The target is a VOC family protein from a Deltaproteobacteria bacterium. The site of interest lies along a group of its β-strands, bordered by loops and a stretch of helix.

Target sequence: MGKVTVTRLYHIGIPVNDLERAEKFYVDVLGMKVKGRGAGERESNRPFFELLGYWPENLRLETAKGDVEVVLFERPKPIERDWKKDSFCHTAFSTSKEDFDLALEKMKEWGVRLHLGPIGYRGGRSLYFFDSEGNYLQLGDRG

The starting design is a 93-residue minibinder: GKKDIVYEEEENGYRFELDEDGILYMYDEDGELILEMSISSDFQYDLSDDDAPAYFFFDPDDIVFDALAMHFADEPEVFEILVRFLEKLKQLR

The site takes in the target's Leu114 to Arg122 segment, strand residues including Tyr128 and Tyr136, helical Trp83 and Lys84, and loop residues Phe88 and His90. All structures here are models, and effects on binding are predicted by scoring them, not measured. The starting design cannot be placed reliably on the target.

## Mutant 1

What does E36A/S38A/M70L do to the starting design?

Predicted affinity is lower. Two polar side chains on the binder's fourth strand shrink to alanine, and a methionine in its first helix becomes leucine. Neither design has a dependable placement, so contacts cannot explain the loss.

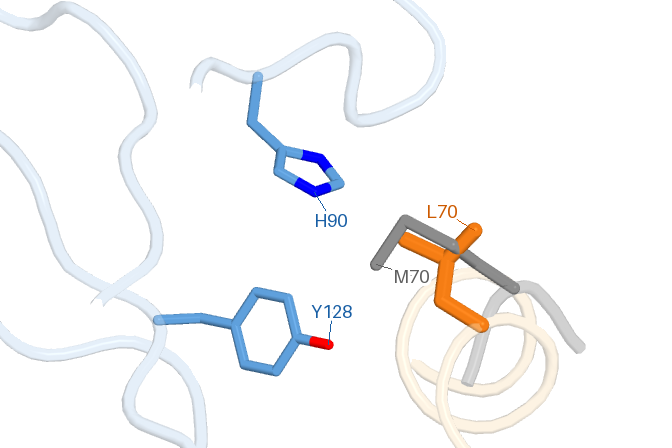
M70L near target His90 and Tyr128, with the old binder laid onto the new pose, the old side chain gray, the new one orange and target residues blue. The close-ups each come from a single predicted structure, whose polar contacts are dashed; the text goes by what most predictions agree on, which may be fewer bonds.

## Mutant 2

How does L35Y fare on its own?

It is inferior to the start by the score. Tyrosine puts a larger, aromatic side chain on the fourth strand, but how the binder sits remains uncertain.

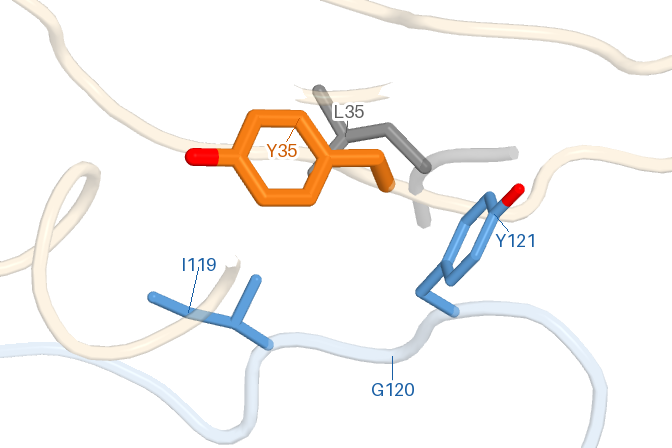
L35Y beside target Ile119, Gly120 and Tyr121.

## Mutant 3

What follows from I34R/E36N, on the same strand?

The pair lowers predicted affinity. Adding arginine and removing glutamate makes the strand more positive, though there is no trustworthy interface in which to judge that change.

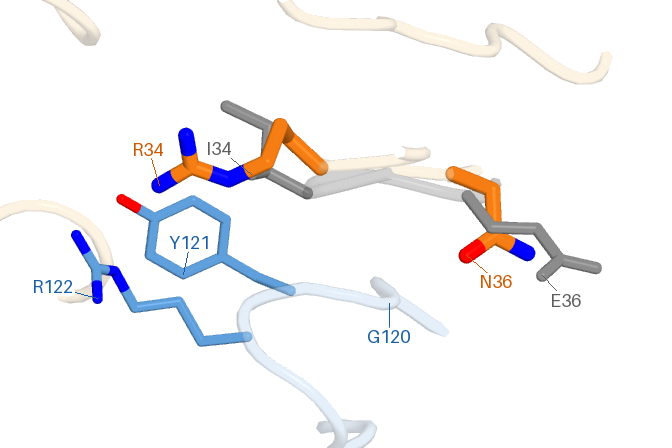
I34R/E36N with target Gly120, Tyr121 and Arg122.

## Mutant 4

How does L35Q/V78T compare with the start?

By the score, it is inferior. Hydrophobic side chains in the binder's fourth strand and second helix turn polar. The binding mode is still unresolved, which leaves the cause open.

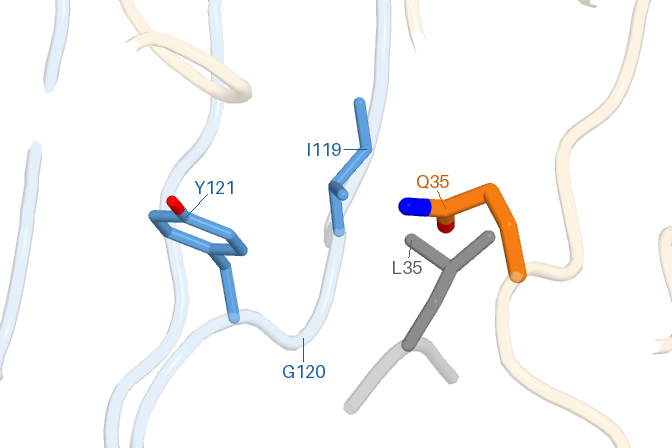
L35Q alongside target Ile119, Gly120 and Tyr121.

## Mutant 5

What is the effect of I34L/M70V/E75W?

Predicted affinity is again lower, and the start remains the best design so far. Two hydrophobic side chains change shape and a loop glutamate becomes a bulky tryptophan, without yielding an interface that can be interpreted.

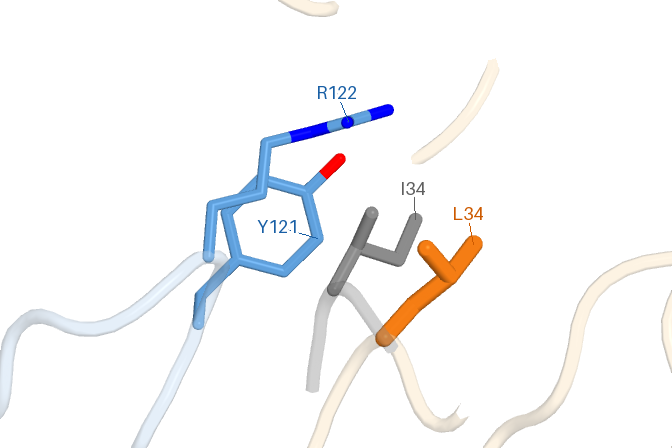
I34L near target Tyr121 and Arg122.

## Mutant 6

What happens with D42Q/F43A, where a loop enters the binder's fifth strand?

This mutant is superior by the score, and both substitutions are carried forward. The binder now has a credible placement, yet neither Gln42 nor Ala43 touches the target consistently. Removing a charge or a large ring may help indirectly, by changing how this region settles, but the two effects cannot be separated.

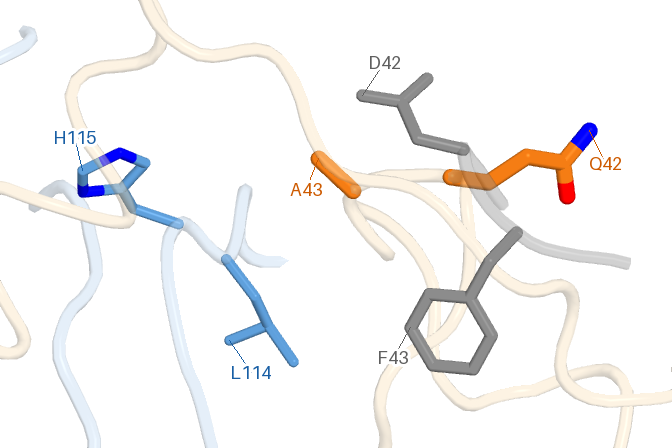
D42Q/F43A near target Leu114 and His115, with the old binder laid onto the new pose.

## Mutant 7

How does mutant 6 respond to I34V/Y45Q/D66E?

Its predicted affinity becomes much lower. Beforehand, binder Ile34 rests against target Arg122 and shares a backbone hydrogen bond with it, while binder Tyr45 and Asp66 lie against target Leu114 and Phe88, respectively. Afterward, the placement is no longer reliable. Losing an aromatic ring beside a leucine is a plausible cost, though any of the three substitutions could contribute.

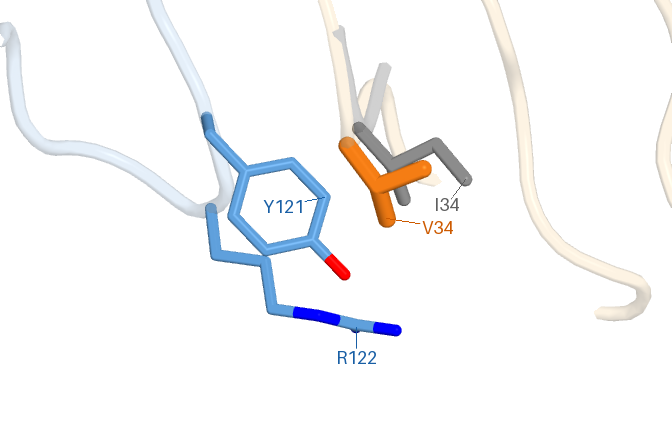
I34V with target Tyr121 and Arg122.

## Mutant 8

What comes of altering three acidic residues through E36Y/D46F/D50E?

The result is inferior by the score. In mutant 6, binder Glu36 pairs its backbone with target Gly120, binder Asp46 grazes target Gly111 and Val112, and binder Asp50 forms a salt bridge with target Lys108. The new mutant has no well-defined position. Its two added rings may be hard to accommodate, but there are no contacts to confirm this.

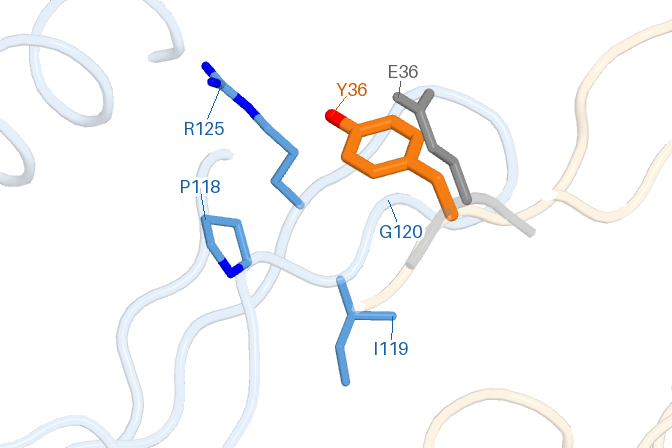
E36Y near target Pro118, Ile119, Gly120 and Arg125.

## Mutant 9

Where does I34Y/L47Q/E75I stand against the best design so far?

It is far inferior by the score. Besides altering binder Ile34 next to target Arg122, it replaces binder Leu47, which nestles against target Lys108 and Leu114. It also removes binder Glu75, whose carboxylate hydrogen-bonds to target Tyr121 and forms a salt bridge with Arg122. Isoleucine can do neither, which may partly explain why the placement becomes uncertain.

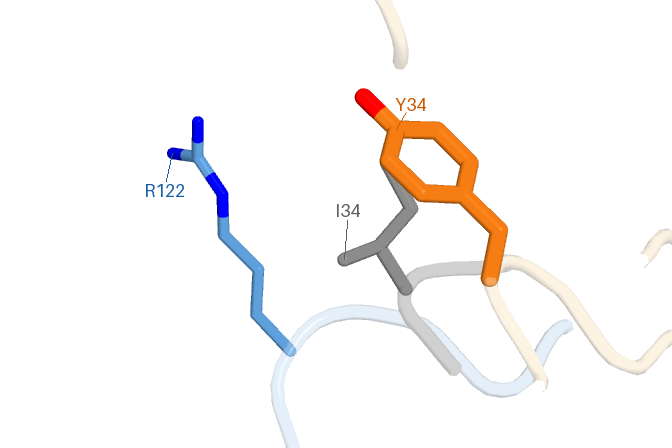
I34Y beside target Arg122.

## Mutant 10

What does I34L/F72W/E75R do to mutant 6?

Predicted affinity is much lower, and the complex loses its defined arrangement. All three positions face target Tyr121 or Arg122, with binder Phe72 lying against the tyrosine. Tryptophan may crowd that contact, and binder Arg75 would bring a like charge toward target Arg122. Neither idea is tested separately.

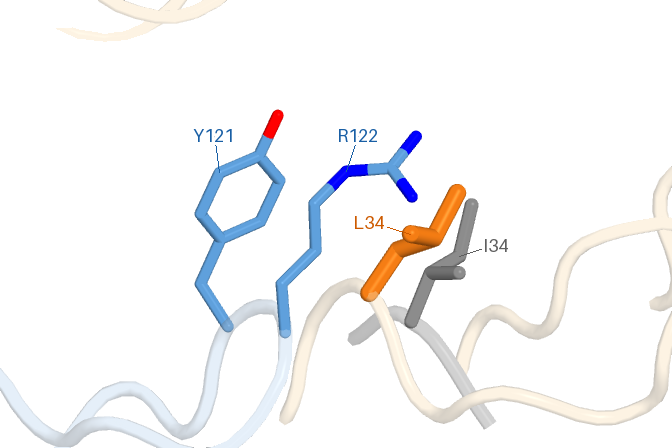
I34L near target Tyr121 and Arg122, with the mutant laid onto the earlier design's pose.

## Mutant 11

How does D50P/I63S/E75D turn out?

Predicted affinity is higher, making this the best design so far. In the first helix, binder Ser63 keeps isoleucine's contacts with target Trp83 and Phe88, and now hydrogen-bonds to target His115. The shorter binder Asp75 retains the bonds to target Tyr121 and Arg122 and also lies against the tyrosine. Binder Pro50 gives up the salt bridge to target Lys108.

The whole binder shifts as well. Its Ser38 pairs with the backbone of target Pro118, its Gln42 bonds to the backbone of target His115, and its Val78 reaches target Tyr121. Meanwhile, binder Ile34 leaves target Arg122, and binder Leu47 leaves target Leu114. The gain may reflect this new seating more than any one substitution.

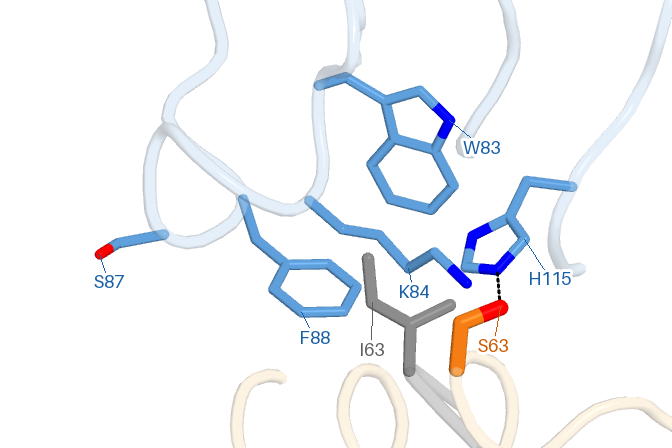
I63S among target Trp83, Lys84, Ser87, Phe88 and His115.

## Mutant 12

What happens when S63N/V64H/M70Y enlarges three side chains in the first helix?

The mutant is far inferior to mutant 11 by the score. Binder Asn63 keeps target Phe88 but loses Trp83 and the His115 hydrogen bond. Binder His64 trades valine's hydrophobic contact with target Leu116 for contact with His115, including a bond to its backbone. Binder Tyr70 touches target His90 and Tyr128, as methionine does.

Elsewhere, binder Ile34 regains target Arg122 and binder Asp61 bonds to target Lys84. However, the hydrogen bonds just gained by binder Ser38 and Gln42 vanish, and binder His71 no longer rests on target Tyr128. The added bulk may push the binder out of its favored seating.

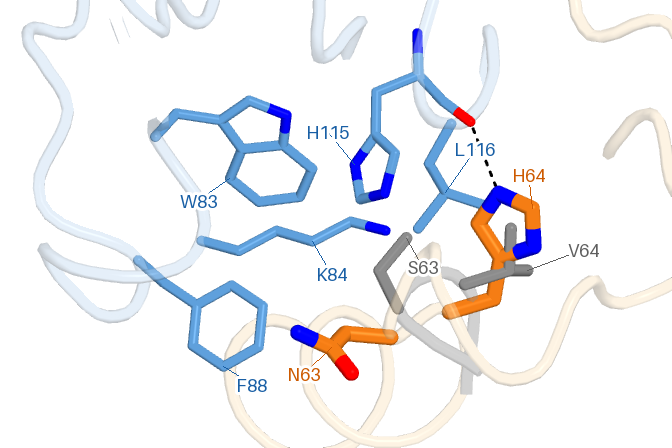
S63N/V64H with target Trp83, Lys84, Phe88, His115 and Leu116.

## Mutant 13

What does E36T alone do to mutant 11?

It gives higher predicted affinity and is kept. Binder Thr36 preserves the backbone pairing with target Gly120 and adds a side-chain hydrogen bond to that glycine's backbone. Threonine's short, branched side chain also suits β-strands, so both its hydroxyl and its shape may contribute.

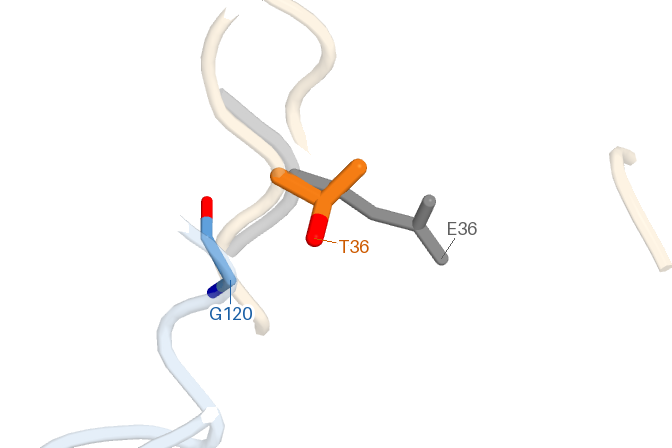
E36T next to target Gly120.

## Mutant 14

With Thr36 in place, how does S38D/A67T/M70N perform?

It is superior by the score and becomes the best design so far. Binder Asp38 extends the backbone pairing from target Pro118 to Gly117 and sits against that glycine. Where alanine makes only glancing contacts, binder Thr67 meets target Tyr128 and hydrogen-bonds to Tyr136, fitting a side chain with both a methyl and a hydroxyl. Binder Asn70 largely gives up methionine's contacts, merely brushing target His90.

In addition, binder Met37 reaches target Leu116, and binder Ser41 bonds to the backbone of target His115. Together, these gains appear to outweigh the lost packing.

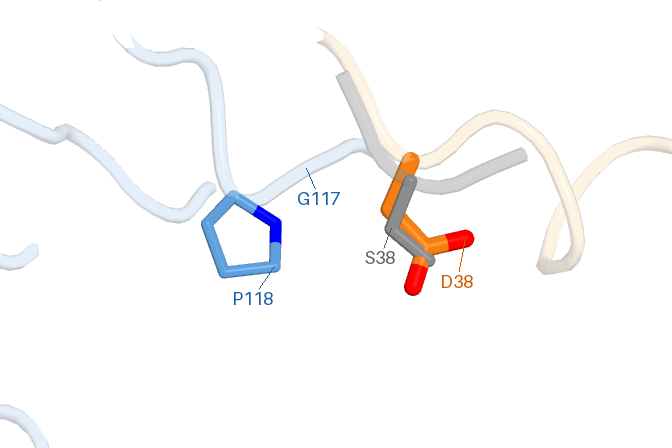
S38D alongside target Gly117 and Pro118.

## Mutant 15

What is the effect of Y45D in the fifth strand?

Predicted affinity is about the same, and the substitution is not kept. Although binder Tyr45 touches target Leu114 in mutant 6, it has no lasting target contact by this stage, and neither does aspartate. That probably explains why such different chemistry is tolerated.

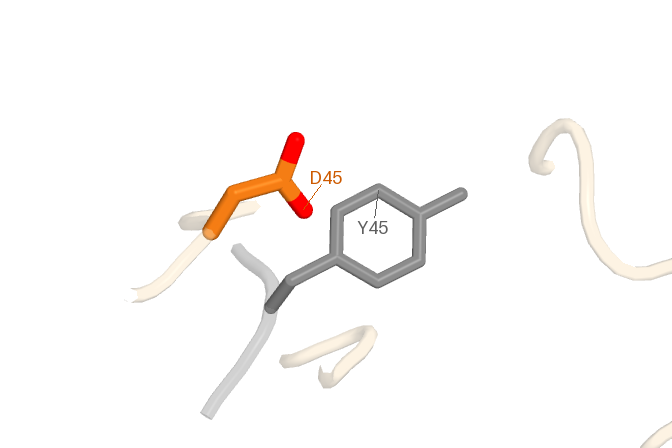
Y45D, with no target residue close enough to be drawn.

## Mutant 16

How does T36S/L68M/D75E compare with mutant 14?

By the score, it is far inferior. Binder Ser36 keeps the backbone bond to target Gly120, and binder Glu75 keeps the contacts with target Tyr121 and Arg122. The visible difference is that binder Met68 only skims target Leu116, which leucine sits against. Looser packing and greater flexibility may matter, but the contacts do not fully explain so large a drop.

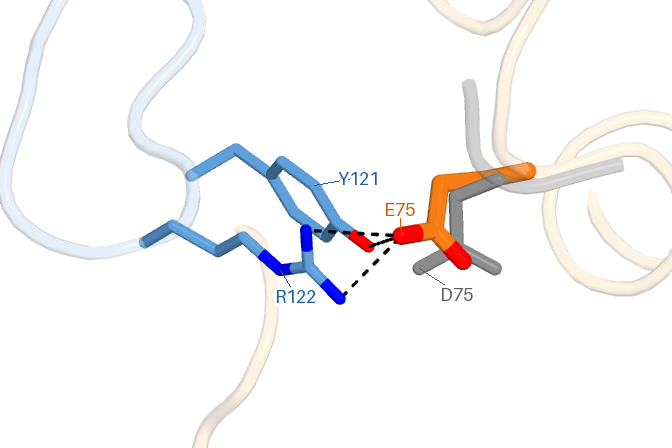
D75E with target Tyr121 and Arg122.

## Mutant 17

What does D38S/I39V/V64L do to the best design so far?

Predicted affinity falls much lower. Binder Ser38 still pairs with target Pro118 but loses Gly117, and binder Val39 loses isoleucine's faint contact with target Leu116. Binder Leu64 still meets target Leu116, though with more bulk. The shortened strand pairing is a likely contributor, but it is not isolated.

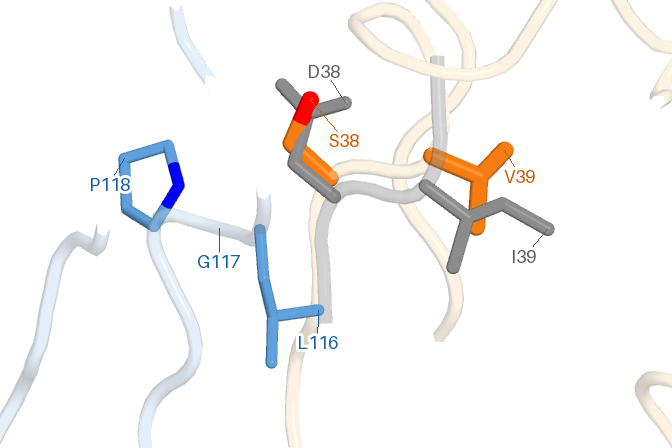
D38S/I39V near target Leu116, Gly117 and Pro118.

## The resulting design

Mutant 14 is the overall best, far superior to the start by the score, with a confidently predicted interface. It carries E36T/S38D/D42Q/F43A/D50P/I63S/A67T/M70N/E75D.

Its sequence is: GKKDIVYEEEENGYRFELDEDGILYMYDEDGELILTMDISSQAQYDLSDPDAPAYFFFDPDDSVFDTLANHFADDPEVFEILVRFLEKLKQLR

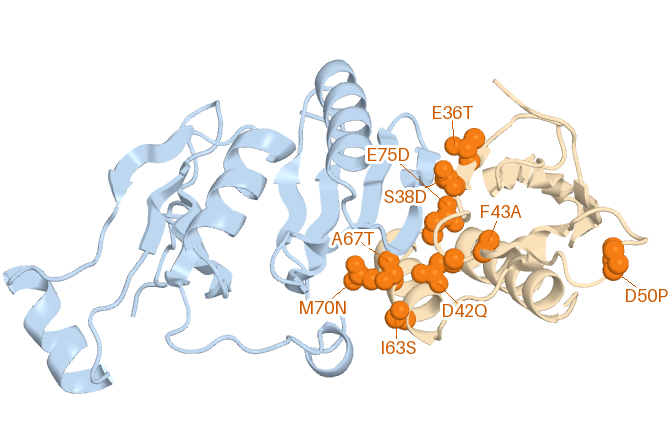
The whole final complex, with the target pale blue, the binder pale orange and side chains that differ from the start as orange spheres.

The predictions favor a binder strand that pairs with the target backbone at Gly117, Pro118 and Gly120. Threonine at binder position 36 is the only gain shown by a single substitution, although its extra hydrogen bond does not persist in the final model. Aspartate at 38 accompanies the longer pairing, and the binder's polar Ser41 and Gln42 continue the hydrogen bonding to the backbone of target His115.

Beside that strand, the models favor hydrophobic cover: binder Met37, Val64 and Leu68 around target Leu116, and binder Leu35, Phe72 and Val78 around target Tyr121. The binder's first helix is best served by a small hydroxyl-bearing residue at 63 for target His115, with threonine at 67 and histidine at 71 bonding to target Tyr136 and Tyr128, respectively. Acidic binder residues at 61 and 75 complement target Lys84 and Arg122, while position 45 tolerates either tyrosine or aspartate.

The predictions argue against extra bulk at binder positions 63 and 64, a hydrophobic or positive residue at 75, and even conservative changes to Thr36, Leu68 and Asp75 together. These cautions all come from combined substitutions, so each position's share remains uncertain.